A surface built from β-strands sets aromatic, aliphatic and charged side chains close together, so a binder must cover nonpolar groups while leaving their polar neighbours with partners or with water. The site considered here posed this problem on a leucine-rich repeat domain-containing protein from Aeromonas, and the binder was a nanobody of 120 residues. All structures and effects on binding were predicted computationally; none was measured in a laboratory.

Target sequence: MPSRSGVEIYSWDVKDITPLESISNLEYLGLQCEFTKAPDFSKLKKLKVLKLFWRPKAKTIFSCDELNLLNIVNYPSENLKELNRMSLLRRLQLTSRKIKSLSGIEELSSLSILDLADCPKLEDLSGIDKCQQIEIVEIENCKRVYDIAILSELKNLKKN

Starting nanobody: DVQLVESGGGLVQAGGSLRLSCAASGFTISRNEMYWGRQAPGKGREWVSGIYAGIDFTAYASSVKGRFTISRDNAKNTLYLQMNNLKPEDTALYYCAKQERSTGRDSDYWGQGTQVTVSS

Residues are numbered sequentially along each chain, without an antibody numbering scheme. Each mutant was made from, and compared with, the working design, meaning the best design up to that point.

The p.Asp108Glu mutant had a predicted affinity similar to that of the starting design. In CDR3, Asp108 had made no stable contact, whereas the longer glutamate formed a hydrogen bond to target Gln32. The added bond brought no evident benefit, and the substitution was not kept.

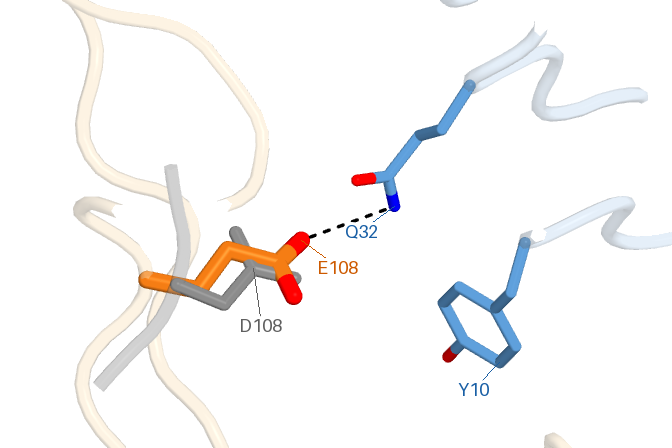
The p.Asp108Glu substitution with target Tyr10 and Gln32, showing the old side chain in gray, the new one in orange and target residues in blue. The close-ups each come from a single predicted structure, whose polar contacts are dashed; only those that persist from model to model count as bonds in the text.

For the mutant combining p.Thr58Ile and p.Ala59Glu, the interface was predicted to bind worse. In CDR2, Thr58 had only grazed target Met1, Pro2 and Arg4, while Ala59 had rested against target Tyr28. No reliable pose emerged for the mutant. A larger, charged side chain may have fitted poorly beside that ring, although the two substitutions could not be separated.

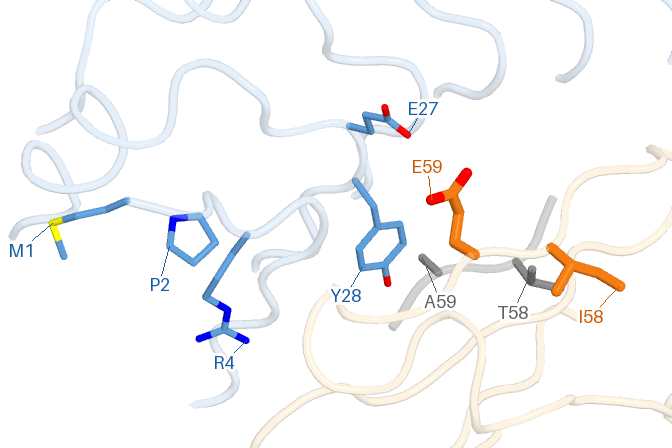
The p.Ala59Glu and p.Thr58Ile substitutions with target Met1, Pro2, Arg4, Glu27 and Tyr28.

The mutant carrying p.Tyr52Lys and p.Asp108Glu seemed, in the model, to bind less strongly than the working design. Tyr52 in CDR2 had lain against target Tyr28 and Leu69 and hydrogen-bonded to the former; the mutant could not be placed with confidence. Since p.Asp108Glu alone had been neutral, the likelier cause was the exchange of an aromatic ring for a flexible cation.

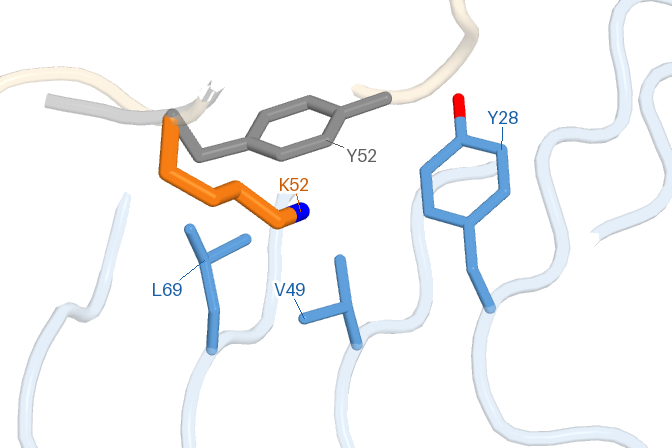
The p.Tyr52Lys substitution, laid onto the earlier pose, with target Tyr28, Val49 and Leu69.

With p.Arg101Ala and p.Asp106Ile, predicted affinity was neither raised nor lowered. Binder position 101 gave up salt bridges to target Asp115 and Glu140 for a backbone hydrogen bond to Gln93. Ile106 met target Gln32 and Lys51, where the aspartate had lacked a steady partner, and binder Ser102 bonded to target Glu140. These CDR3 gains and losses may have cancelled, and the working design was unchanged.

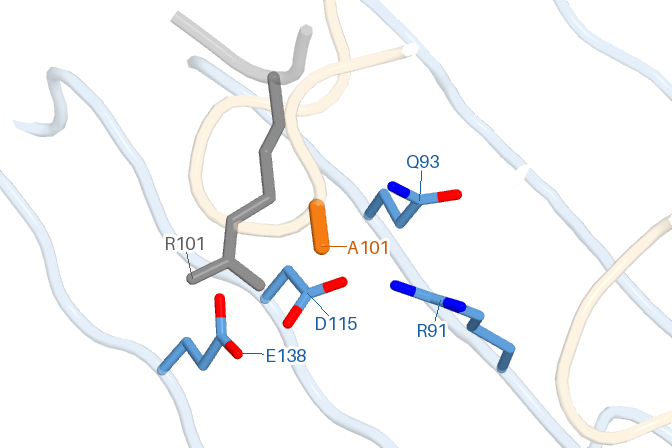
The p.Arg101Ala substitution, with the old binder laid onto the new pose, beside target Arg91, Gln93, Asp115 and Glu138.

The mutant with p.Thr103Ser and p.Asp106Phe had higher predicted affinity. Thr103 had brushed target Val73, Thr95 and Asp118, whereas Ser103 made a backbone hydrogen bond to Asp118. Phe106 brought a previously unengaged position against target Tyr10 and Trp12, and framework Lys65 gained packing with target Arg4 and Ser5. Aromatic burial plausibly helped, but neither substitution was tested alone. Both entered the working design.

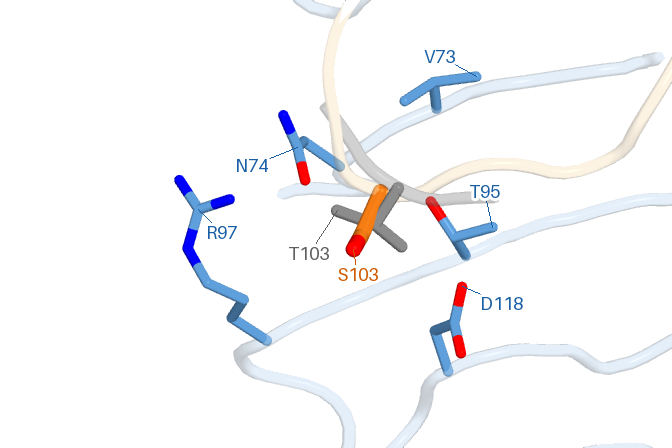
The p.Thr103Ser substitution with target Val73, Asn74, Thr95, Arg97 and Asp118.

For p.Phe57Met, the modelled interface bound worse. The CDR2 phenylalanine had spanned target Arg4, Glu27, Tyr28, Lys48 and Val49; methionine retained Arg4 and Val49 and added Asn68. Binder Thr58 gained contacts near the target's amino terminus, and Phe106 exchanged target Trp12 for Phe53. A flexible chain apparently could not replace the broad face of the ring.

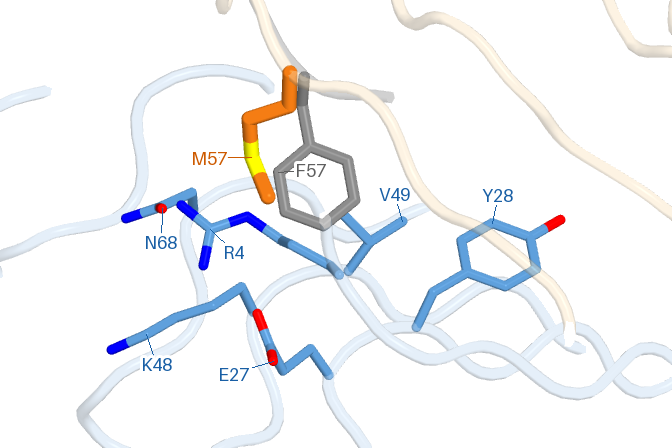
The p.Phe57Met substitution with target Arg4, Glu27, Tyr28, Lys48, Val49 and Asn68.

The p.Tyr52Phe mutant appeared, by computation, to bind far more strongly than the working design. Removing the hydroxyl ended the hydrogen bond to target Tyr28, but the ring still lay against Tyr28 and Leu69 and now reached Val49. This largely nonpolar patch may have charged more for desolvating the hydroxyl than its bond repaid. Elsewhere, binder Trp47 bonded to target Glu8, the Phe106 backbone bonded to target Gln32, and Arg105 replaced Phe106 against target Trp12. The substitution was carried forward.

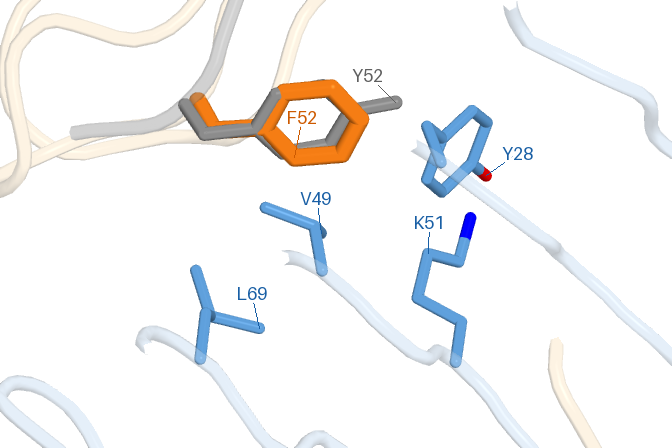
The p.Tyr52Phe substitution with target Tyr28, Val49, Lys51 and Leu69.

With p.Gln99Glu and p.Arg101Phe in CDR3, predicted affinity was lowered. Glu99 turned a hydrogen bond with target Lys51 into a salt bridge. Phe101 packed broadly, including against target Asn71, Gln93 and Thr95, but forfeited the arginine's salt bridges to Asp115, Glu138 and Glu140. Covering polar groups with a ring may have been costly, although either substitution could have been responsible.

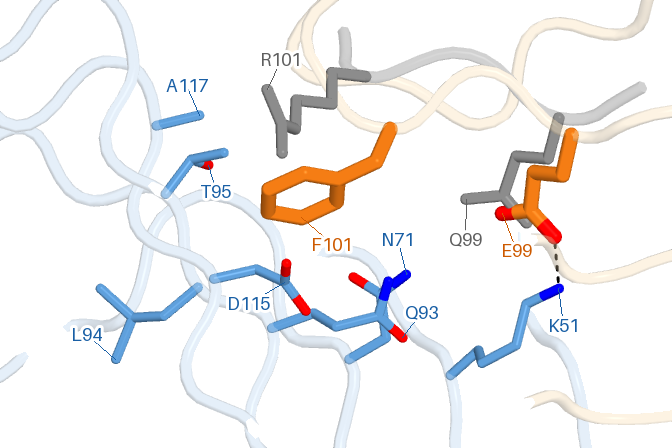
The p.Arg101Phe and p.Gln99Glu substitutions with target Lys51, Asn71, Gln93, Thr95 and Asp115.

The mutant bearing p.Arg31Lys and p.Ser103Phe had lower computed affinity. Arg31 in CDR1 had formed a salt bridge with target Glu138 and a hydrogen bond to Asn160; lysine kept the charge but neither interaction. Phe103, like the serine, lay against target Asp118, and binder Arg101 lost its own bridge to Glu138. The lost polar contacts offered a possible explanation for the pair's result.

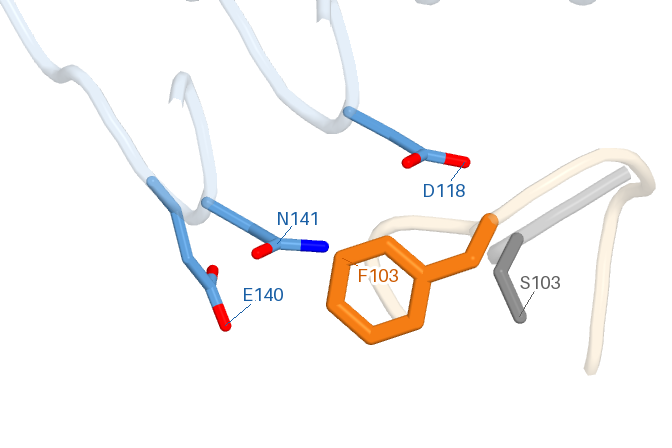
The p.Ser103Phe substitution with target Asp118, Glu140 and Asn141.

For p.Ser102Leu, binding was predicted to be worse. Serine had skimmed target Val73, Thr95 and Asp118, and leucine skimmed only Val73, so direct contacts explained little. However, binder Arg105 left target Trp12 and Phe106 lost its hold on target Gln32, suggesting that the bulkier residue disturbed CDR3.

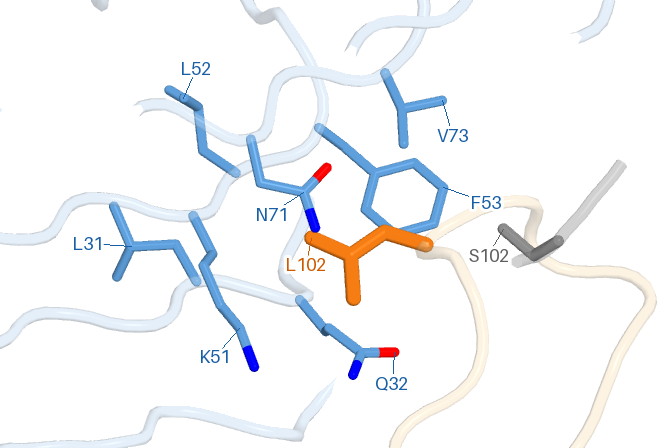
The p.Ser102Leu substitution, with the old binder laid onto the new pose, beside target Gln32, Lys51, Phe53, Asn71 and Val73.

The p.Phe106Leu mutant seemed to bind less strongly in the predictions. Phe106 had by then contacted target Tyr10, Gln32, Lys51, Leu52, Phe53, Asn71 and Val73. Leucine retained only packing against Gln32, and the bond from binder Trp47 to target Glu8 also disappeared. Hydrophobicity alone was apparently insufficient without the ring's size and shape.

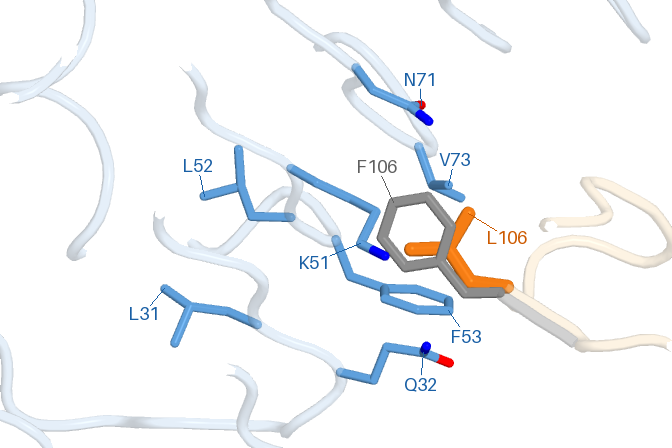
The p.Phe106Leu substitution with target Gln32, Lys51, Leu52, Phe53, Asn71 and Val73.

In the case of p.Arg31Ser, modelled affinity was lowered. Serine lost the interactions with target Glu138 and Asn160 and scarcely reached Arg91, presumably being too short and lacking the charge. Binder Arg105 also lost target Trp12, and Phe106 its backbone bond to target Gln32.

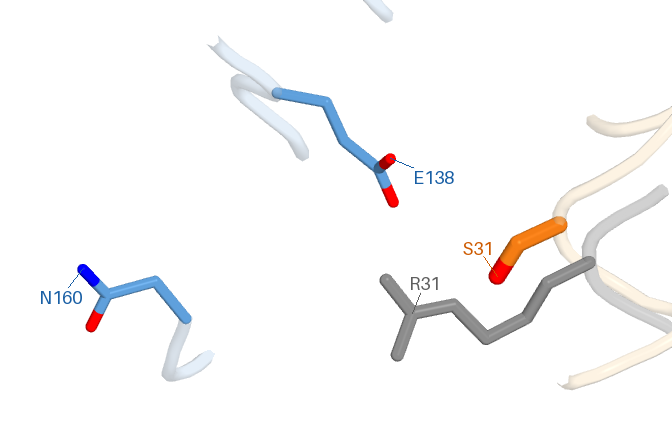
The p.Arg31Ser substitution with target Glu138 and Asn160.

The mutant combining p.Glu33Asp and p.Arg101Gln had higher predicted affinity. Glu33 in CDR1 had paired with target Lys51 but sat near the like charge of Glu8. The shorter aspartate kept that bridge, added another to target Arg91 and no longer lay close to Glu8. Gln101 traded the arginine's salt bridges for a hydrogen bond to target Asn71 and packing against Val73 and Thr95, while binder Gln99 gained a bond to target Tyr10. Better charge placement may have contributed, but the credit belonged to the pair, and both were retained.

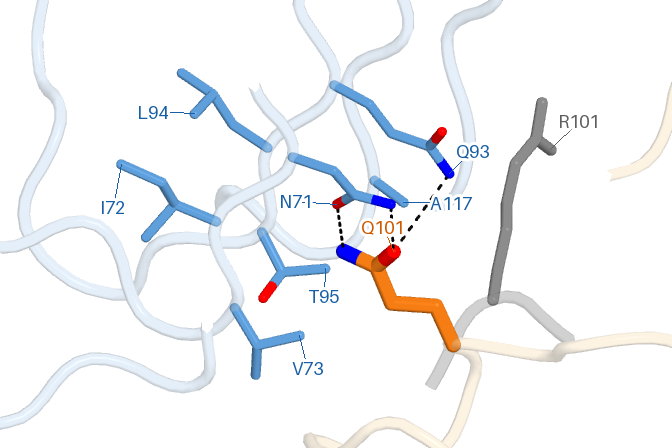
The p.Arg101Gln substitution with target Asn71, Val73, Gln93 and Thr95.

For p.Tyr35His with p.Phe57Leu, the interface was predicted to bind far worse. In CDR1, His35 met target Tyr28, whereas the tyrosine had only grazed Glu8. Leu57 held target Val49 and Asn68 but abandoned Arg4, Glu27, Tyr28 and Lys48, and framework Trp47 and Lys65 lost their hydrogen bonds. The shrunken footprint recalled Met57, although a cost from histidine could not be excluded.

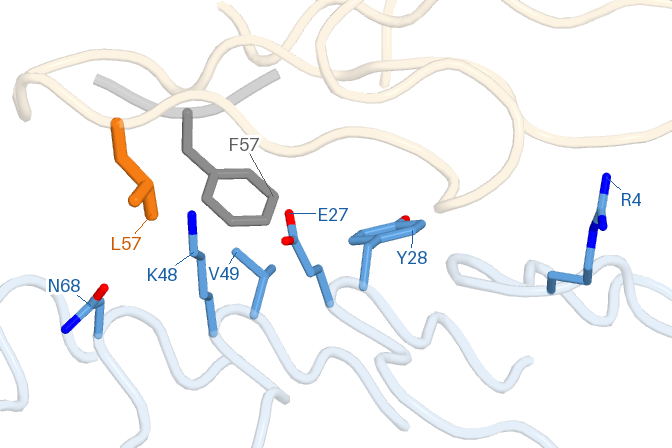
The p.Phe57Leu substitution with target Arg4, Glu27, Tyr28, Lys48, Val49 and Asn68.

The mutant with p.Asp33Ser and p.Thr58Ile appeared in the model to bind far less strongly. Ser33 lost the salt bridges to target Lys51 and Arg91, while Ile58, like threonine, hardly touched target Arg4. Binder Phe52 and Ala59 also lost packing against target Lys51 and Tyr28, respectively. The contacts pointed to the missing carboxylate, but Ile58 had appeared in an earlier unfavorable pair and might have contributed.

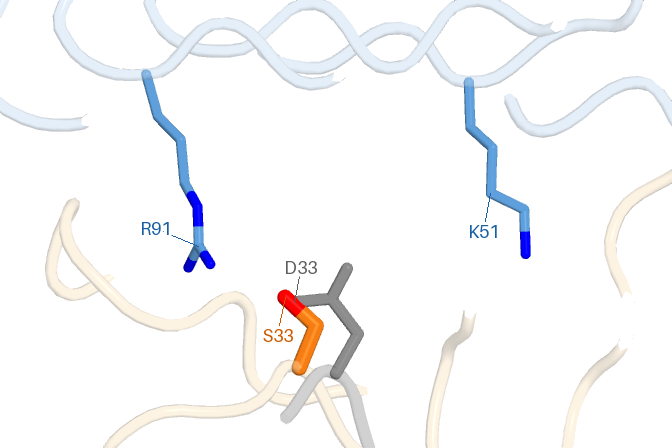
The p.Asp33Ser substitution with target Lys51 and Arg91.

With p.Phe52Trp and p.Arg105Ser, expected affinity was lowered. Trp52 kept target Tyr28, Val49 and Leu69 but lost Lys51, which also lost its bridge to binder Asp33. Ser105 gave up the arginine's packing against target Phe53 for glancing contacts. Either crowding by the indole or the shortened CDR3 side chain could have accounted for the decline.

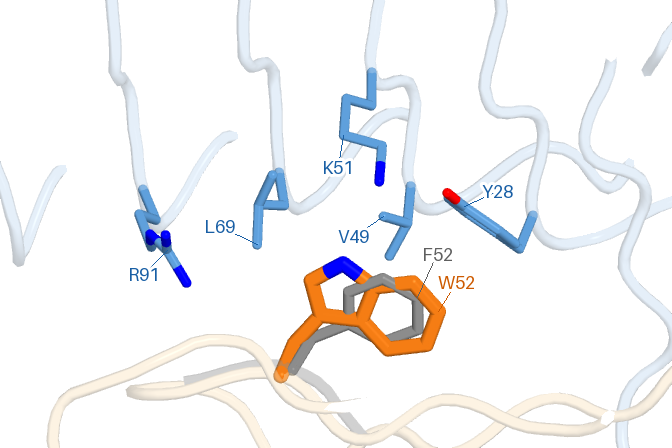
The p.Phe52Trp substitution with target Tyr28, Val49, Lys51, Leu69 and Arg91.

The best design overall carried p.Glu33Asp, p.Tyr52Phe, p.Arg101Gln, p.Thr103Ser and p.Asp106Phe. It was predicted to bind far better than the start, and its interface was modelled with confidence.

Final nanobody: DVQLVESGGGLVQAGGSLRLSCAASGFTISRNDMYWGRQAPGKGREWVSGIFAGIDFTAYASSVKGRFTISRDNAKNTLYLQMNNLKPEDTALYYCAKQEQSSGRFSDYWGQGTQVTVSS

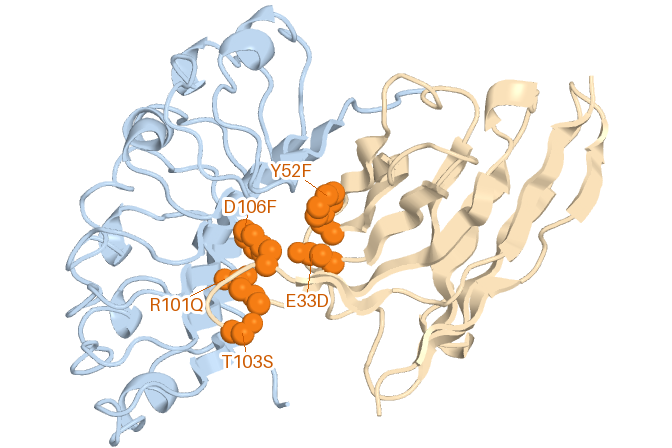
The final complex, with the target in pale blue, the binder in pale orange and side chains differing from the start as orange spheres.

Taken together, the predictions favored phenylalanine at three binder positions: 52 against target Tyr28, Val49 and Leu69; 57 across target Arg4, Glu27, Tyr28, Lys48 and Val49; and 106 among target Tyr10, Gln32, Leu52 and Val73. Around these rings, the preferred binder placed a short acid at 33 to pair with target Lys51 and Arg91, and neutral amides at 99 and 101, although these preferences rested on paired substitutions. Framework Trp47, Lys65 and the Tyr60 backbone held the target's amino-terminal region. Arginine remained preferable at binder position 31, despite not being among the final model's main contacts, as did small residues at 59 and 102. The changes to avoid were aliphatic replacements of the rings, a hydroxyl or charge at 52, bulk at 102 and, probably, removal of the acid at 33.